# Editing a minibinder against a Thioalkalivibrio head-tail joining protein

## The starting design

The starting design is a 68-residue minibinder that rests its first and third helices against a head-tail joining protein from an unclassified Thioalkalivibrio. Nothing was tested at the bench: all structures and effects on binding are computed.

Target sequence: MIDFGPMHDQLFDAFGQAVTVDGTEVQGVVHHDMEVITDAGMGDRRTMLDLRPADAQGLRAGAPVQVQGDPRTYRLDQQVSHDGHVIRWMLR

Starting binder: NNYSLSFEEISRRLKEILAEILLYLIENRGKGVSPYALVDKKVKDYGLSEKERKVLINSADEYEKKYQ

Predicted complex (target, then binder):
Amino acid sequence: MIDFGPMHDQLFDAFGQAVTVDGTEVQGVVHHDMEVITDAGMGDRRTMLDLRPADAQGLRAGAPVQVQGDPRTYRLDQQVSHDGHVIRWMLR
Amino acid sequence: NNYSLSFEEISRRLKEILAEILLYLIENRGKGVSPYALVDKKVKDYGLSEKERKVLINSADEYEKKYQ
């Protein structure tokens, strides 16, 4: 069985950027303008933050997020997936 | 922006490619097969970016050390 854990570290190194989540700087993958379908069935665009599970322990909705190079302050809104290697949070 | 090539999609494709490379390396262990040559062929066949190439090269090197 191939353990893809080490590959995820390489992926975050290549595609990630510095983000501060609840006061802790971690490497995250930020996706702006992702199209999502809301509960009302309307299209919307959201920023998503991908984190490794170790970096996401104990995080809750409302935690502040600062993305390197972006003056806006985001907050964690909703965890949308967790596949054992990557946790995806929608930001508000 | 083109999030259709999102991190999730890139990751899935690269995992499949890496698995193919590693199986070949395992089946041919001790024969001096270069992981770099295998990765370069995949880069050409799939039109992979330099970031994707870097991930594959570094991952293959790390797994080769582990499986030696």

From helix 1, binder Phe7 nestles among target Leu11, Phe12, Phe15, Val29, His31, Asp50 and Val86. Binder Ile10, Lys15, Leu18 and Leu22 follow the target's N-terminal helix and loop, from Phe15 back to Ile2. Helix 3 meets the same stretch through binder Lys51, Val55, Asn58 and Tyr63.

## Round 1: Tyr63Arg

Binder Tyr63, in helix 3, lies against target Ile2, Asp3 and Pro6 and hydrogen-bonds to the Asp3 backbone. By prediction, Tyr63Arg is a non-event for binding. Arginine only grazes Ile2 and Asp3, suggesting that the tyrosine's contacts are dispensable. The starting design remains the current lead.

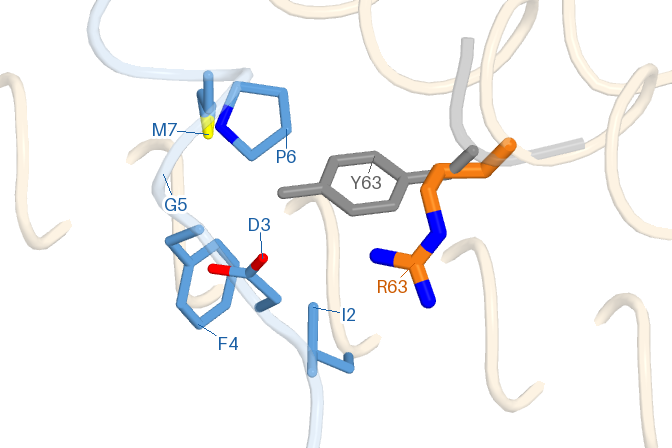
Tyr63Arg beside target Ile2 through Met7, with the old side chain gray, the new one orange and target residues blue. Each close-up shows one of several predicted models, with close polar atoms joined by dashes; the text goes by what most predictions agree on, which may be fewer bonds.

## Round 2: Leu22Gln

Binder Leu22, in helix 1, rests on target Ile2. The Leu22Gln variant's predicted binding underperforms the current lead. No reliable pose emerges, perhaps because a polar amide is a poor match for isoleucine. Leucine stays.

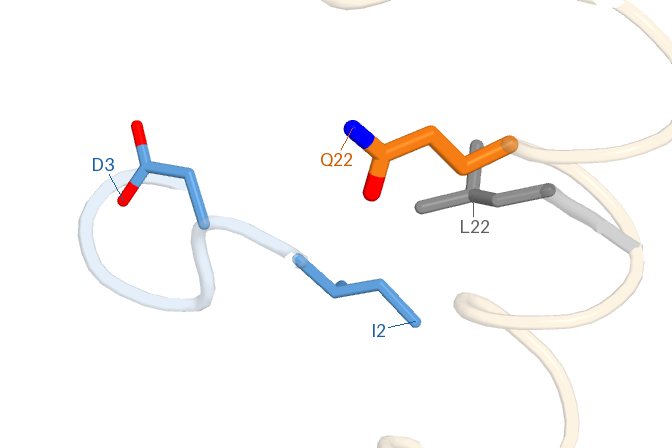
Leu22Gln near target Ile2 and Asp3.

## Round 3: Ser6Asp

Binder Ser6, in the loop before helix 1, has no consistent contact with the target. With Ser6Asp built in, the target is expected to find the binder a tighter partner. The new carboxylate forms a salt bridge with target Arg88, the likely source of the gain. This variant becomes the current lead.

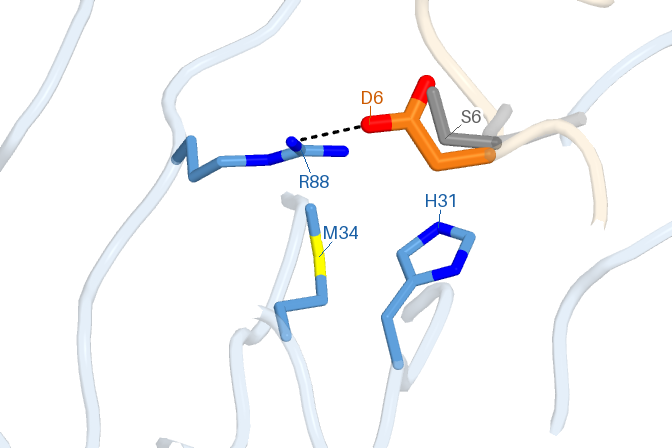
Ser6Asp with target His31, Met34 and Arg88.

## Round 4: Asp6Glu

Binder Asp6, now paired with target Arg88, is lengthened by a methylene. Asp6Glu is a predicted loss for binding. Glutamate finds no stable partner, and binder Phe7 loses target Phe12 and Asp50, although binder Ser4 picks up target His31 and Met34. Charge alone seems insufficient without the right reach, and aspartate stays.

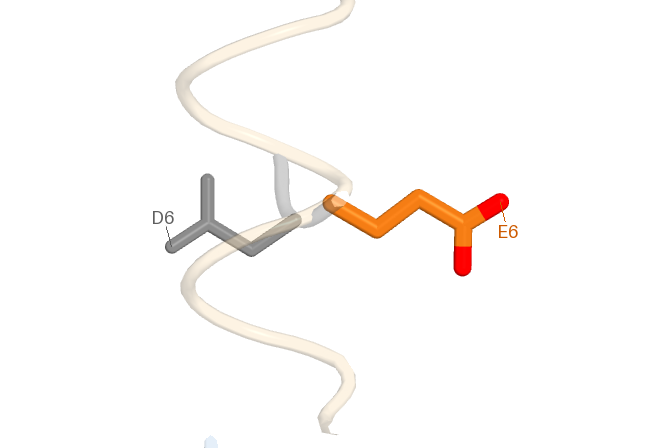
Asp6Glu, with the old binder overlaid on the new pose and no target residue near enough to draw.

## Round 5: Tyr3Asn

Binder Tyr3, in the N-terminal loop, makes no lasting target contact. The Tyr3Asn variant falls short of the current lead in modelled binding. Asparagine makes none either, so the contacts leave the loss unexplained. The edit is dropped.

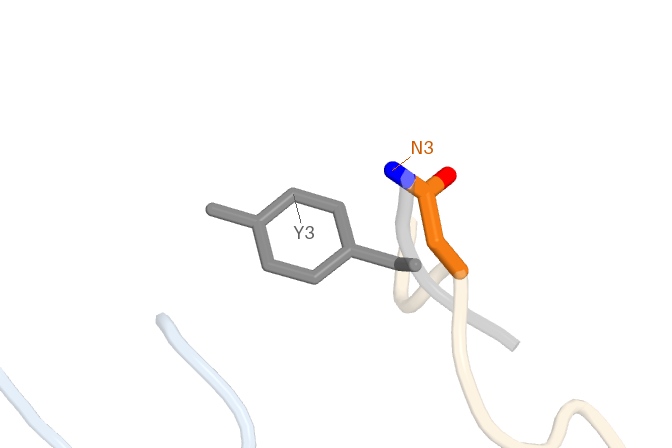
Tyr3Asn, with the old binder overlaid on the new pose and no target residue in range.

## Round 6: Phe7Pro

Binder Phe7 fills the largely hydrophobic pocket around target Leu11, Phe15 and Val29, and in the current lead its backbone hydrogen-bonds to target His31. Phe7Pro is predicted to make the binder a far looser partner. The complex has no dependable pose. Proline lacks both the aromatic bulk and a backbone NH, and either could matter. Phenylalanine stays.

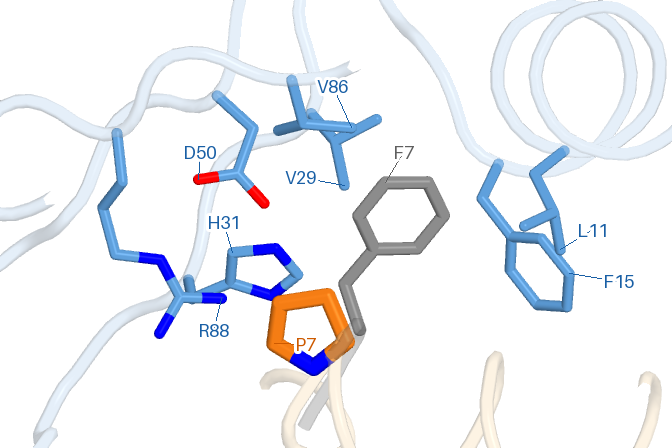
Phe7Pro among target Leu11, Phe15, Val29, His31, Asp50, Val86 and Arg88.

## Round 7: Lys51Glu

Binder Lys51, in helix 3, leans on target Ala14 and Phe15. Lys51Glu is computed to be a loss for binding. Glutamate keeps only Phe15, and binder Asp6 loses its bridge to target Arg88. Lysine's longer hydrocarbon stem may cover this nonpolar patch better, and it is retained.

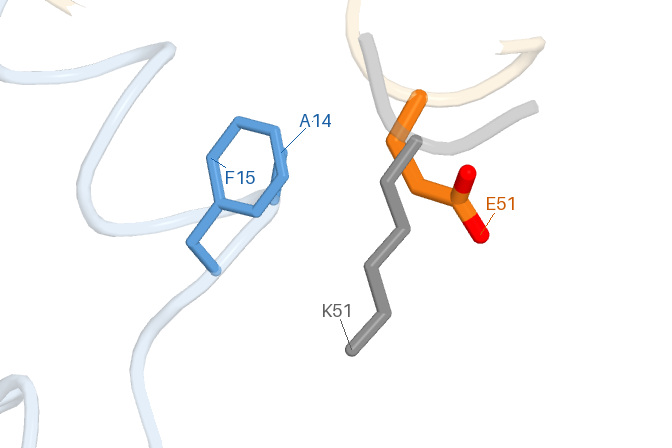
Lys51Glu beside target Ala14 and Phe15.

## Round 8: Asn1Val

Asn1, at the tip of the binder's N-terminal loop, has no regular target partner. The Asn1Val variant trails the current lead in predicted binding. Valine also has no partner, and the bridge from binder Asp6 to target Arg88 disappears for no evident local reason. Asparagine stays.

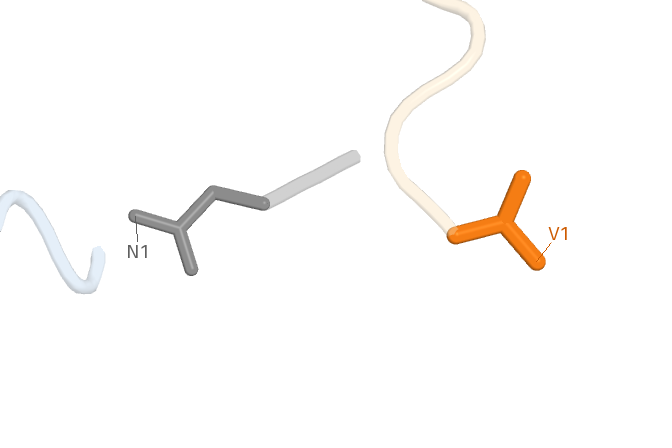
Asn1Val, with the old binder overlaid on the new pose and no target residue close enough to show.

## Round 9: Ser11Asn

Binder Ser11, in helix 1, brushes target His8 and Leu11. With Ser11Asn, the target is expected to find an essentially unchanged partner. Asparagine hydrogen-bonds to His8 and packs against Leu11, while binder Lys66 pairs with target Asp3. However, binder Lys15 releases His8 and the Asp6 salt bridge is lost, so the changes may cancel. The current lead stands.

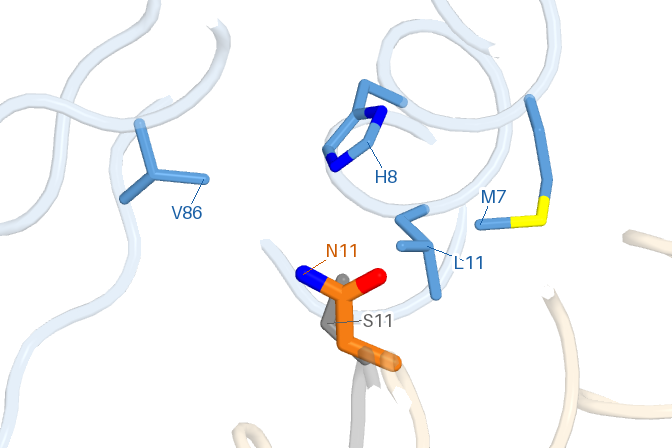
Ser11Asn with target Met7, His8, Leu11 and Val86.

## Round 10: Glu8Asp

In the current lead, binder Glu8 of helix 1 forms a salt bridge with target Arg88. Glu8Asp is modelled as neutral for binding. Aspartate preserves that bridge, which may explain the tie, though it sits near the like charge of target Asp50. Binder Asp6 loses Arg88 and binder Phe7 sheds some packing. The edit is not kept.

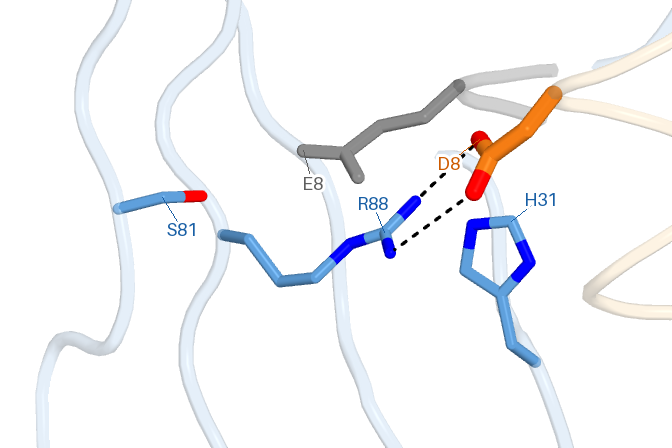
Glu8Asp near target His31, Ser81 and Arg88.

## Round 11: Leu14Pro

Binder Leu14, within helix 1, only skims target Met7 and Leu11. The Leu14Pro variant's predicted binding falls far below the current lead's, and no trustworthy pose is found. With so little direct contact at stake, proline probably disrupts the helix carrying much of the interface. Leucine stays.

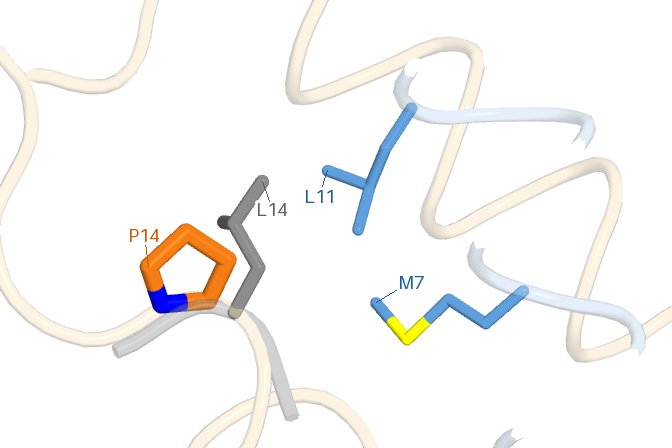
Leu14Pro by target Met7 and Leu11, with the variant overlaid on the earlier design's pose.

## Round 12: Leu22Arg

Binder Leu22 again gives up its place against target Ile2, this time to a charged residue. Leu22Arg is expected to make a looser partner. Arginine still touches Ile2, but binder Asp6, Lys15 and Lys51 lose target Arg88, Met7 and Ala14, respectively. Together with the glutamine result, this suggests a preference for a nonpolar side chain. Leucine is retained.

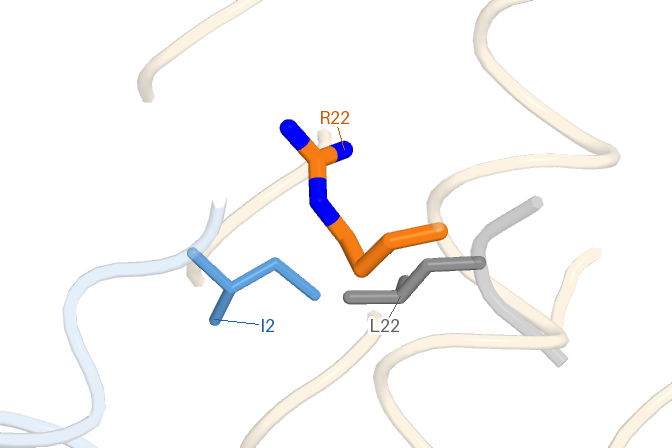
Leu22Arg against target Ile2.

## Round 13: Lys66Trp

Binder Lys66, late in helix 3, scarcely reaches target Pro6. In the model, Lys66Trp is a loss for binding. Tryptophan packs against target Asp3 and Pro6, so the added contact does not explain the result. Giving up a positive charge near Asp3 is one possible cost. Lysine stays.

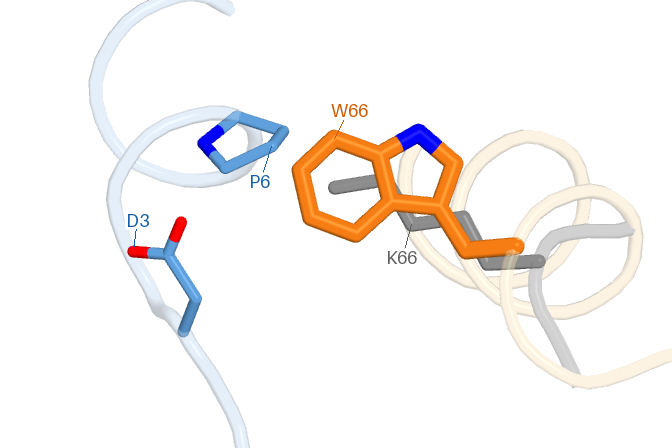
Lys66Trp beside target Asp3 and Pro6.

## Round 14: Asn58Ser

Binder Asn58, in helix 3, touches and hydrogen-bonds to target Gln10. The Asn58Ser variant parallels the current lead in predicted binding. Serine keeps the contact without the hydrogen bond, which therefore seems to add little. The current lead is unchanged.

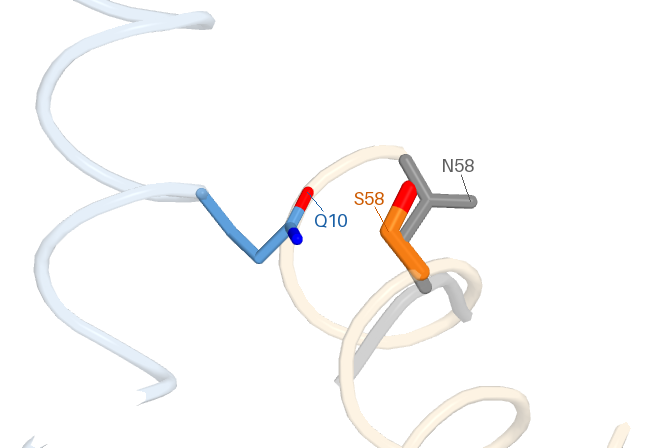
Asn58Ser next to target Gln10.

## Round 15: Leu18Phe

Binder Leu18, in helix 1, sits against target Phe4 and Met7. With Leu18Phe, the target is predicted to find a looser partner. The ring keeps only Met7, while binder Lys15 loses Met7, Lys51 loses target Ala14, and Tyr63 loses its hydrogen bond. The bulkier group probably shifts the fit, and leucine stays.

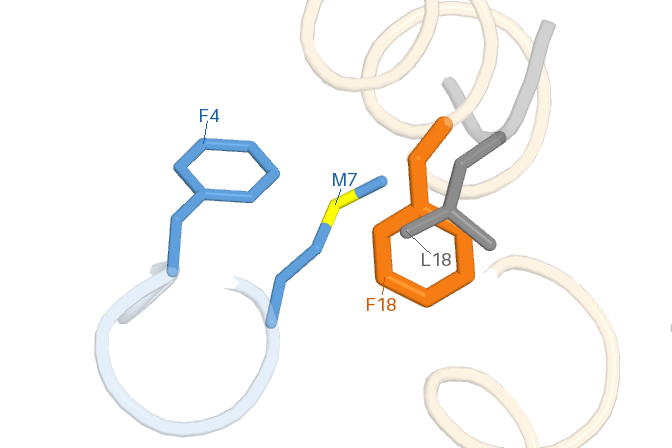
Leu18Phe with target Phe4 and Met7.

## Round 16: Tyr67Lys

Binder Tyr67, at the end of helix 3, lightly touches target Met1. Tyr67Lys is a computed loss for binding. Lysine holds no consistent contact, and binder Asp6 parts from target Arg88. Such a faint original contact hardly accounts for the decline. The edit is discarded.

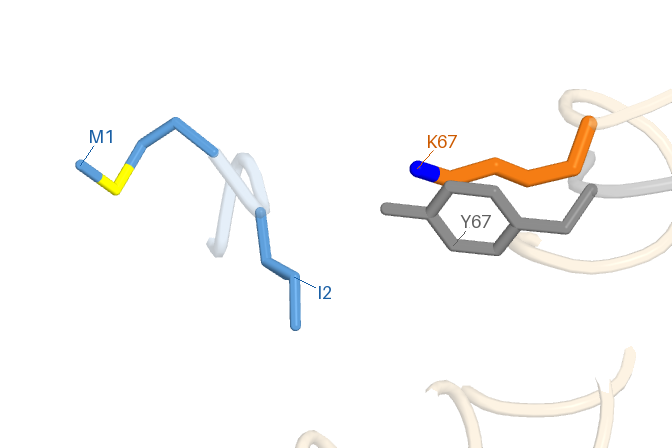
Tyr67Lys near target Met1 and Ile2.

## Round 17: Ser11Ala

Binder Ser11, marginally in contact with target His8 and Leu11, loses its hydroxyl. The Ser11Ala variant outperforms the current lead in predicted binding. Alanine only grazes target Met7, His8 and Leu11. Binder Ser59 gains Met7 as Val55 loses it, binder Lys15 leaves His8, and binder Glu8 now lies near target Asp50.

These contacts offer no clear explanation. Alanine may stabilize the helix and suit the nonpolar surroundings better than serine or asparagine. The variant, which retains Asp6, becomes the current lead.

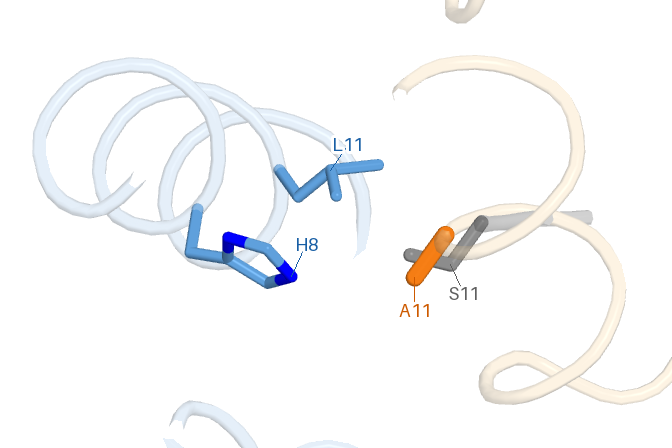
Ser11Ala beside target His8 and Leu11.

## Round 18: Glu8Leu

Binder Glu8 now bridges to and rests on target Arg88 and hydrogen-bonds to target Ser81, while lying close to the negative charge of target Asp50. With Glu8Leu, the target is expected to find a tighter partner. Leucine packs against target Val86 and Arg88. It probably gains by adding hydrophobic contact and removing the repulsion, neither of which aspartate offered, while binder Asp6 still pairs with Arg88. The edit is kept.

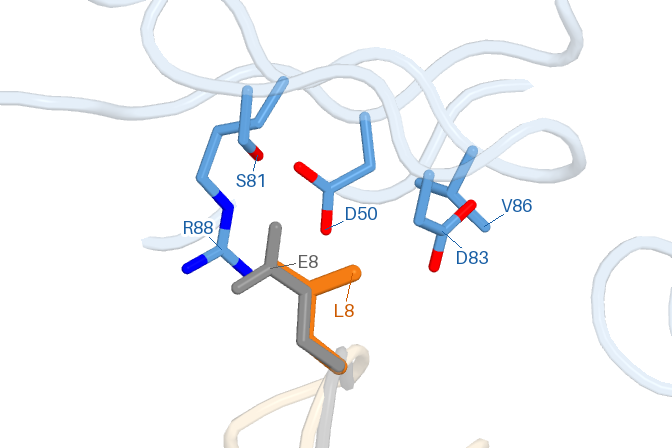
Glu8Leu among target Asp50, Ser81, Asp83, Val86 and Arg88.

## The final design

The best design carries Ser6Asp, Ser11Ala and Glu8Leu. Its predicted binding is far better than that of the start, and its interface is modelled with confidence.

Final binder: NNYSLDFLEIARRLKEILAEILLYLIENRGKGVSPYALVDKKVKDYGLSEKERKVLINSADEYEKKYQ

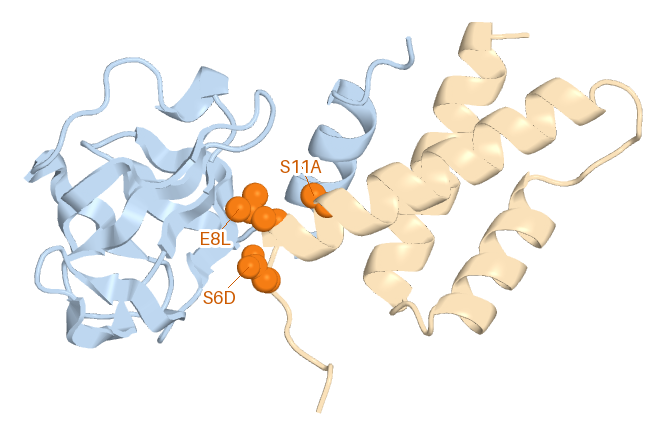
The final complex, with the target pale blue, the binder pale orange and side chains that differ from the start as orange spheres.

## What the target wants

The predictions favor an intact helix 1 that places Phe7 in the pocket around target Leu11, Phe15 and Val29. Beside it, they favor a short acidic side chain at binder position 6 for target Arg88, a hydrophobic one at 8 for Val86 and Arg88, and a small nonpolar one at 11. Leucine is preferred at binder position 18, against target Phe4 and Met7, and at 22, against target Ile2.

On helix 3, lysine is favored over glutamate at binder position 51, facing target Ala14 and Phe15. Positions 58 and 63 tolerate the substitutions tried despite losing hydrogen bonds. Binder Ile10, Lys15, Val55 and Ser59 also line the interface but were not varied.

The predictions disfavor proline at binder positions 7 and 14, glutamate at 6, polar or charged residues at 22, and large aromatics at 18 and 66. They also favor leaving binder Asn1, Tyr3 and Tyr67 alone, since the edits tried there weaken modelled binding even though these residues make little or no target contact.